Mutating a minibinder against the CRISPR-associated protein Cse2/CasB

The binder covered a mostly helical surface of Cse2/CasB, a type I-E CRISPR-associated protein from Alteromonadaceae. Leucine, methionine and aromatic side chains lay there among acidic residues and an arginine, and the 64-residue binder set two helices against them. All structures and effects on binding described here came from a prediction model, with nothing measured.

Target sequence: MNKELLQRGVSTALRWWKSMYASASELKKEGIQAAPTAWKAELKRAESIDAVLLSQGFRALWLSLSSDITEGSDKQVSENMLCWAAVAGALVSVSDNHTESFAKLAGRKGDGDKPVVSELRFAQLQQAQAPEEFLRRIRRILKQLKGKASVTQLAKDTCCWYQELTSNYPREADKRIAVRWAMDYYQAN

Starting binder: MSEDSSSRTEEERRERFRRIILRILREFRRELRENGIGVGDYSDEEFERLLERKLDAQDRYFNR

Modelled complex:
């Protein structure tokens, strides 16, 4: 998925997230119709990727995405659908759209000199090998962050993570999502 | 493009969505079976029927 197509998908996902979480005044200002309350409730209860795929909220997100994402060979559409299901499952755990990425927030010192999210737990996310593992691990991190994360950055990161998982051609080392997450987490200058 | 048949196009997108969902979930169930994880209490037909009922309910919701 190229950079422009990713950005359009992320913009769609942000509006979709806002339909579930933004205030009535913000929704009116941006021309966004409020989502049914069932979307958020069902997605929060979805503990597996198959449950996300069967949710009304995910269906709404998917059908709002560009045809360049939703059409193609059955194999490619299946891969894209799993990618955006992982995005939907992660985003529903964000309740407070923050300017900082989840990885930066996770690495901040919380109590004493320890980061809000332990190094061990953060490393477990970096080692996710399937959308199911990613879903469980990102949700645990977001719970520790009290639902605070950048919605757009989380959507981009999830897409990058999934593309790397399914790609035969890994990205340059400094562009790999696990490296970027580590840089944010440790706040390396 | 000027698509004046948006109703038909939406119906085609919904049918593709449904078909691809079924494909993904069949593959996921097959992987669980190959790894010996408990899928054995439901036949493939029962699994498909339950999935179709869920997808039918979603279709009725979005077709209103």
């Amino acid at each position: 998925m190229n950079k422009e197509l990713l950005q359009r998908g992320v913009s769609t996902a942000l509006r979709w997230w806002k339909s579930m979480y933004a205030s009535a005044s913000e929704l009116k200002k941006e021309g966004i119709q409020a989502a049914p309350t069932a979307w958020k409730a069902e997605l929060k209860r979805a503990e597996s990727i198959d449950a996300v795929l069967l949710s009304q909220g995910f269906r709404a997100l998917w059908l709002s995405l560009s045809s360049d994402i939703t059409e193609g060979s059955d194999k490619q559409v299946s891969e894209n659908m799993l990618c955006w299901a992982a995005v939907a499952g992660a985003l529903v755990s964000v309740s407070d759209n923050h300017t900082e990425s989840f990885a930066k927030l996770a690495g901040r010192k919380g109590d004493g000199d320890k980061p809000v999210v332990s190094e061990l737990r953060f490393a477990q996310l970096q080692q996710a090998q399937a959308p199911e593992e990613f879903l469980r691990r990102i949700r645990r991190i977001l719970k520790q962050l009290k639902g605070k994360a950048s919605v757009t950055q989380l959507a981009k990161d999830t897409c990058c993570w999934y593309q790397e998982l399914t790609s035969n051609y890994p990205r340059e080392a400094d562009k790999r999502i696990a490296v970027r997450w580590a840089m944010d987490y440790y706040q390396a200058n | 493009m000027s698509e004046d048949s948006s109703s038909r196009t939406e119906e085609e997108r919904r049918e593709r969505f449904r078909r691809i969902i079924l494909r993904i979930l069949r593959e996921f169930r097959r992987e669980l079976r190959e790894n010996g994880i408990g899928v054995g209490d439901y036949s493939d037909e029962e699994f498909e029927r339950l999935l179709e009922r869920k997808l039918d309910a979603q279709d009725r919701y979005f077709n209103r």

Each trial mutated the parent sequence, meaning the best binder so far, and was compared with it.

Trial 1 combined R19E and I21F in the binder's first helix, and predicted binding was reduced. Arg19 had formed a salt bridge with the target's Asp74, while Ile21 had rested against its Leu53 and Met81. The model could not place the variant reliably, so charge repulsion and crowding by the ring were only possible explanations.

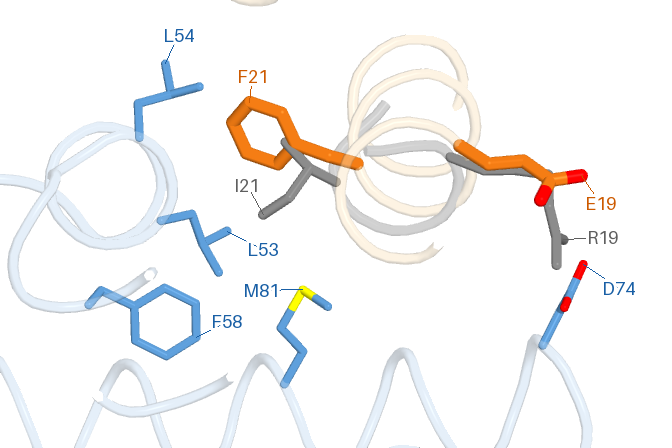
R19E and I21F laid onto the earlier design's pose near the target's Leu53, Asp74 and Met81, with old side chains gray, new ones orange and target residues blue. In every panel, a dashed line is a polar contact in that particular model; the text goes by what most predictions agree on, which may be fewer bonds.

Trial 2, I21V alone, made the binder more likely to bind, by the model. Valine, one carbon shorter, stayed against the target's Met81 but left Leu53. The binder's Lys54 also lost its salt bridge to the target's Glu42. The contacts did not explain the gain, though a smaller side chain may have fitted more easily. I21V was kept.

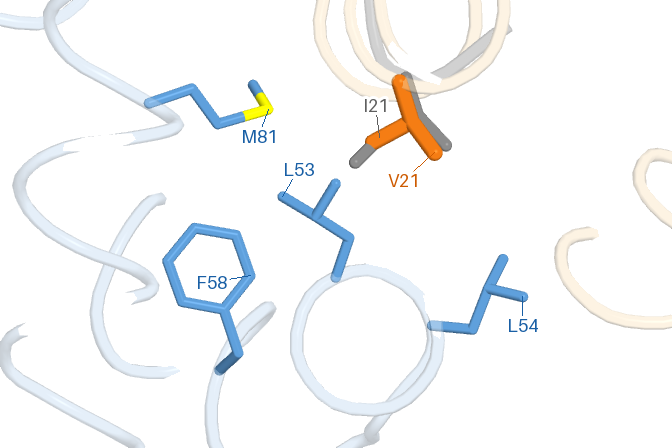
I21V with the target's Leu53, Leu54, Phe58 and Met81.

Trial 3 paired S2Y with L25V and improved predicted binding. Binder position 2, in a loop, had no stable contact in either form. Val25, in the first helix, met the target's Asp50 and Leu54 as leucine had, and the binder's Lys54 regained its salt bridge. The shorter side chain may have let the helices settle closer, but neither mutation was tested alone. Both were carried forward.

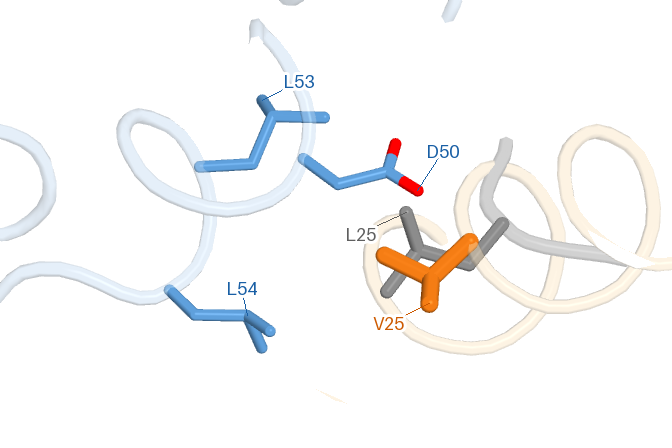
L25V with the target's Asp50, Leu53 and Leu54.

With R23G and F62Y in trial 4, predicted binding was reduced. Glycine gave up Arg23's hydrogen bonds to the target's Ser78 and Asp74 backbone, and it tends to destabilize helices. In the second helix, Tyr62 gained a hydrogen bond to the target's Ala60 backbone but lost phenylalanine's packing against Gln56 and Leu63. Either mutation could have been responsible.

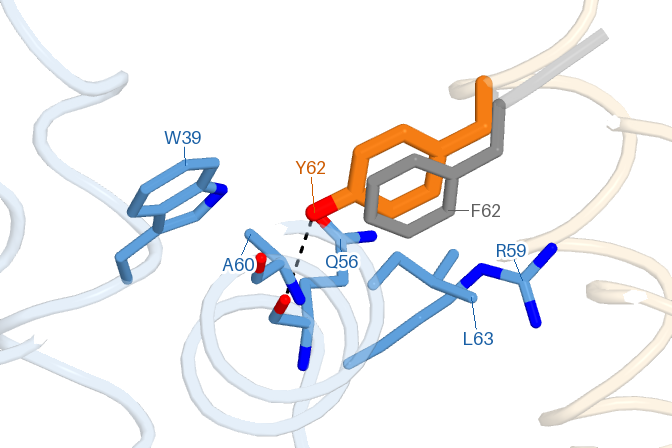
F62Y with the target's Gln56, Arg59, Ala60 and Leu63.

Trial 5 introduced F17L and Y61A, leaving the binder far less likely to bind, by the model. Phe17, in the first helix, had nestled among the target's Phe58, Arg59, Trp62 and Met81, and Tyr61, in the second, had leaned on its Gln56. No reliable binding position emerged. Losing the ring from that largely hydrophobic site was a plausible cause, though not separable from Y61A.

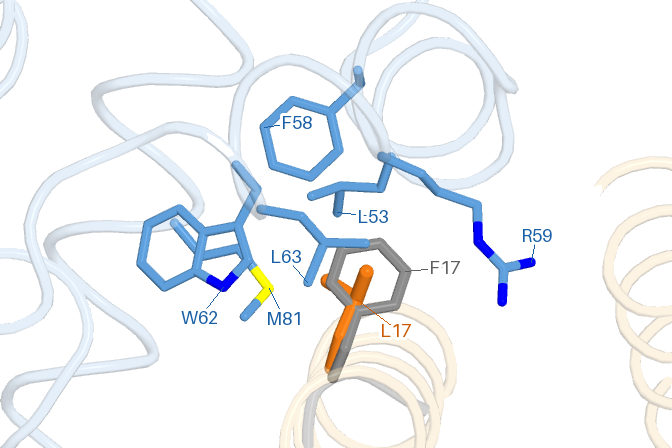
F17L with the target's Phe58, Arg59, Trp62 and Met81.

Predicted binding improved in trial 6, with F28H. Phe28, in the first helix, had pressed a nonpolar ring against the target's Asp50. Histidine kept that packing and added a hydrogen bond, which probably suited the carboxylate better. Nearby, the binder's Arg23 traded its hydrogen bond to the target's Ser78 for a salt bridge with Asp74. F28H joined the parent sequence.

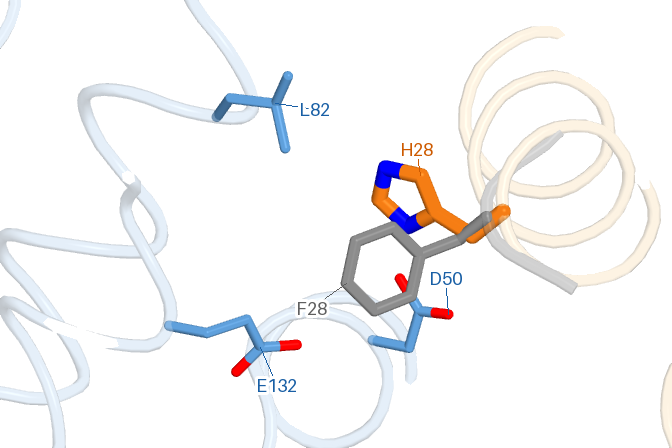
F28H with the target's Asp50, Leu82 and Glu132.

Trial 7 tested L51Y in the second helix and reduced predicted binding. Both side chains lay against the target's Leu54, so the contacts offered no clear reason. Tyrosine added bulk and a hydroxyl without finding a new partner.

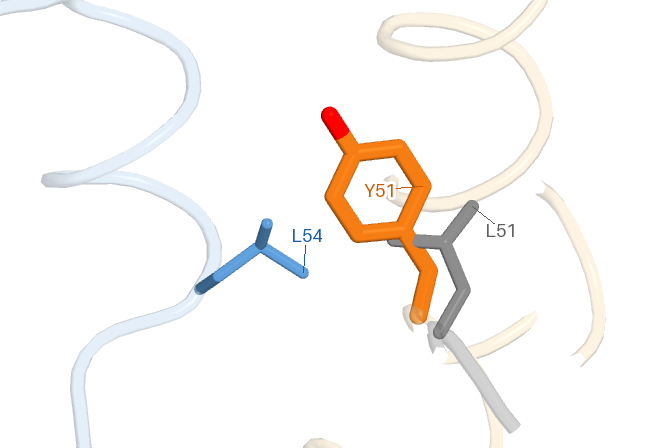
L51Y with the target's Leu54.

Q58F and Y61R, together in trial 8, made binding less likely, by the model. Gln58, in the second helix, had hydrogen-bonded to the target's Leu54 backbone, whereas phenylalanine could only pack, here against Gln56 and Arg59. Arg61 found no lasting partner, and both it and the binder's Phe62 were left out of contact with the target's Gln56.

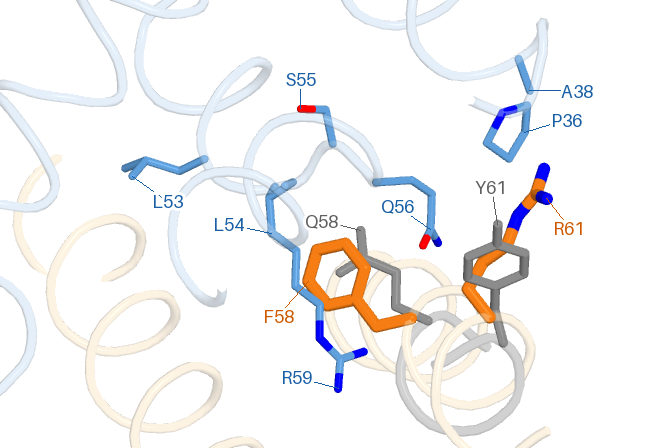
Q58F and Y61R with the target's Leu54, Ser55, Gln56 and Arg59.

Trial 9 tried F62Y by itself, and predicted binding fell. Phenylalanine had covered the target's Gln56, Arg59 and Ala60, but tyrosine reached only Arg59. The binder's Ile24 also came away from the target's Leu82. As in trial 4, the extra hydroxyl seemed to disturb how the ring sat.

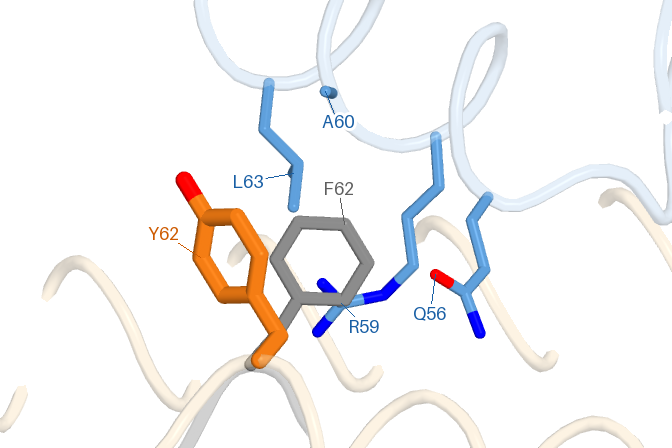
F62Y with the target's Gln56, Arg59, Ala60 and Leu63.

In trial 10, Q58F alone reduced predicted binding. The ring touched the target's Gln56, Arg59 and Leu63, but the hydrogen bond to the Leu54 backbone was gone, and the binder's Phe62 lost Gln56 and Arg59. In both Q58F variants, the new ring appeared to compete with Phe62 for the same surface.

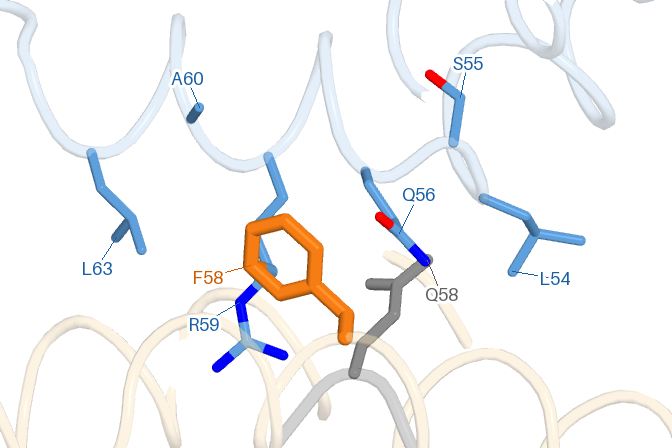
Q58F with the target's Leu54, Gln56, Arg59 and Leu63.

Trial 11 brought I24V and L51I, one in each helix, and the model rated binding less likely. Val24 still met the target's Leu53, Ser78, Met81 and Leu82, and Ile51 still met its Leu54. Elsewhere, the binder's Arg16 and Arg19 lost their salt bridges to the target's Asp74, while Arg8 gained one with Glu71. Small changes in shape may have shifted the first helix.

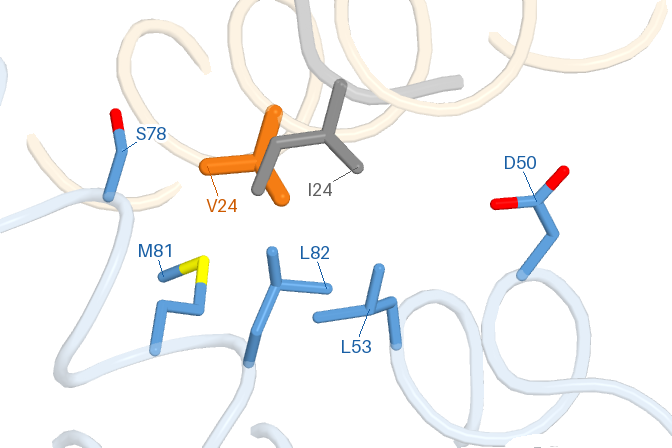
I24V with the target's Leu53, Ser78, Met81 and Leu82.

F17R, in trial 12, sharply reduced predicted binding. It put a positive charge where the ring had packed against the target's Phe58, Trp62, Met81 and positively charged Arg59, and the model found no dependable pose. Together with trial 5, this suggested that Phe17 was a hydrophobic anchor.

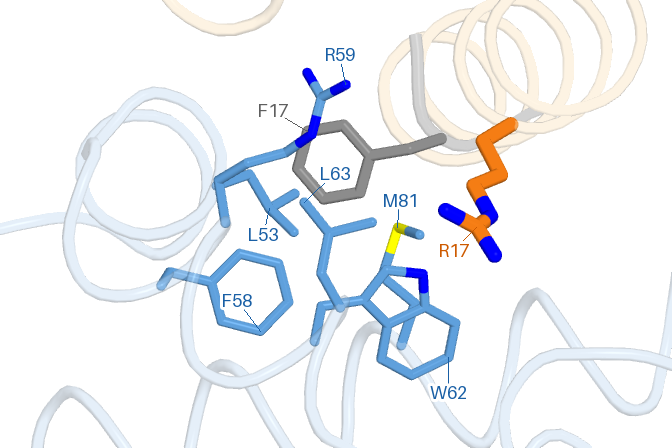
F17R with the target's Phe58, Arg59, Trp62 and Met81.

Trial 13 combined R13I and R19D in the first helix, and predicted binding was reduced. Arg13 had hydrogen-bonded to the target's Leu63 backbone, while isoleucine only grazed that residue. Asp19 had no stable partner, forfeiting the salt bridge to the target's Asp74, and the binder's Ile20 lost touch with Asp74 too. As in trial 1, an acid had replaced an arginine facing an acid.

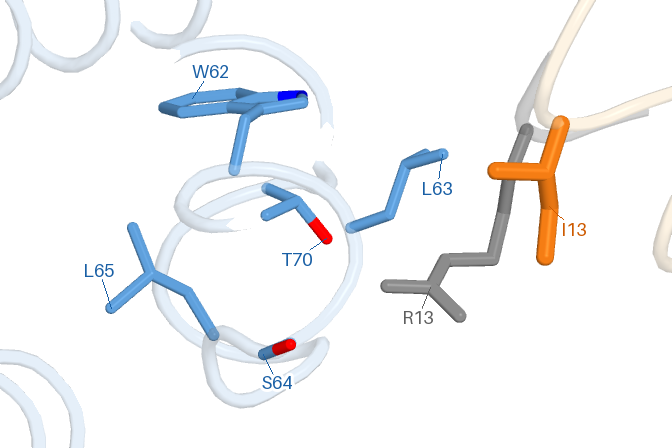
R13I with the target's Trp62, Leu63 and Thr70.

Trial 14 paired R13I with S7T, and binding became more likely, by the model. Binder position 7, in a loop, had no lasting contact before or after, and Ile13 again just brushed the target's Leu63. However, the binder's Phe62 regained Leu63, and its Arg14 no longer sat near the target's like-charged Arg59. Those shifts may have helped, though neither mutation could be credited alone. The contrast pointed to R19D as the likelier problem in trial 13. S7T and R13I were both kept.

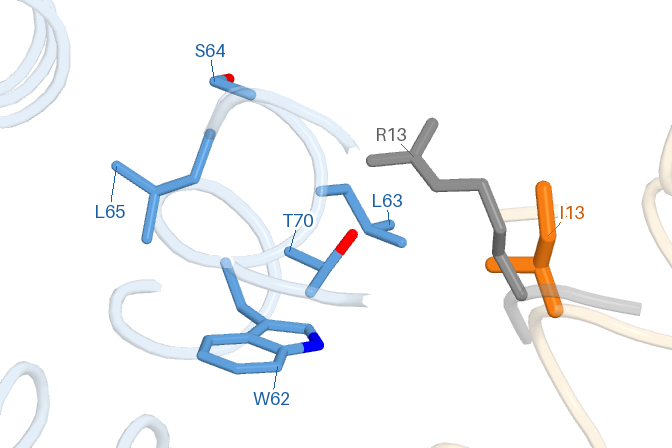
R13I with the target's Trp62, Leu63, Ser64 and Thr70.

Trial 15 made K54F in the second helix, and predicted binding dropped steeply. Phenylalanine preserved lysine's packing against the target's Leu54 but could not pair with Glu42. The binder's Tyr61 and Phe62 also lost the target's Gln56 and Leu63, respectively. Trial 2 had improved without that salt bridge, so the bulky ring may have added to the cost by shifting the helix.

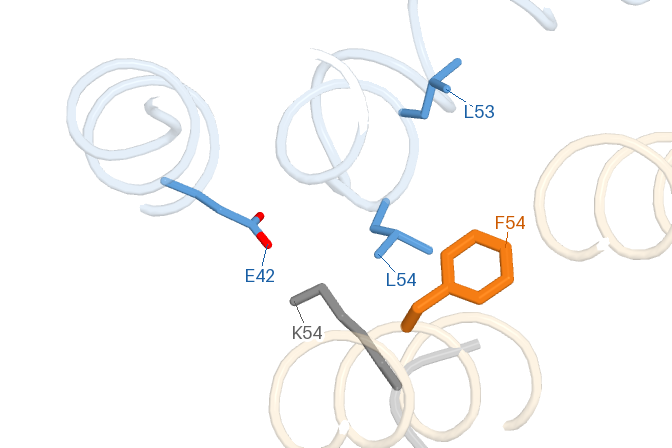
K54F with the target's Glu42, Leu53 and Leu54.

With S5M in trial 16, predicted binding was essentially unchanged. Neither side chain at this binder loop position held a stable contact with the target, and the parent sequence was retained.

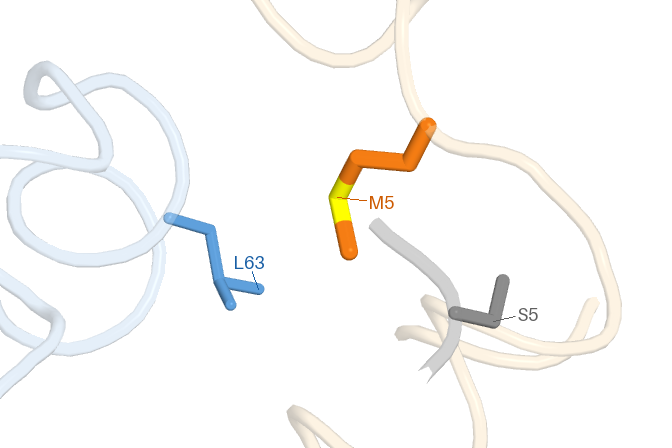
S5M with the target's Leu63, the old binder laid onto the new pose.

The best design came from trial 14 and carried S2Y, S7T, R13I, I21V, L25V and F28H. Its interface was confidently modelled, and its predicted binding was greatly improved over the start.

Final binder: MYEDSSTRTEEEIRERFRRIVLRIVREHRRELRENGIGVGDYSDEEFERLLERKLDAQDRYFNR

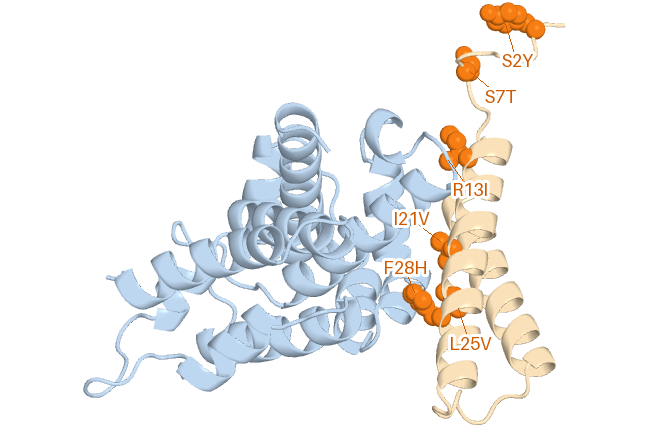
The final complex, target pale blue and binder pale orange, with side chains that differ from the start as orange spheres.

The predictions favored a hydrophobic core with well-matched polar edges. On the binder's first helix, that meant Phe17 against the target's Phe58, Trp62 and Met81, with Ile20, Val21, Ile24 and Val25 covering the patch around its Leu54, Met81 and Leu82. The target's Asp74 was matched by the binder's Arg16, Arg19 and Arg23, and its Asp50 by a hydrogen-bonding His28. On the second helix, the model preferred Leu51 against the target's Leu54, Lys54 toward Glu42, Gln58 reaching the backbone, and Phe62 across Gln56, Arg59 and Ala60. The substitutions it disfavored were a charge at binder position 17, aromatic rings at 51, 54 or 58, tyrosine at 62 and, judging from paired mutations, acids at 19.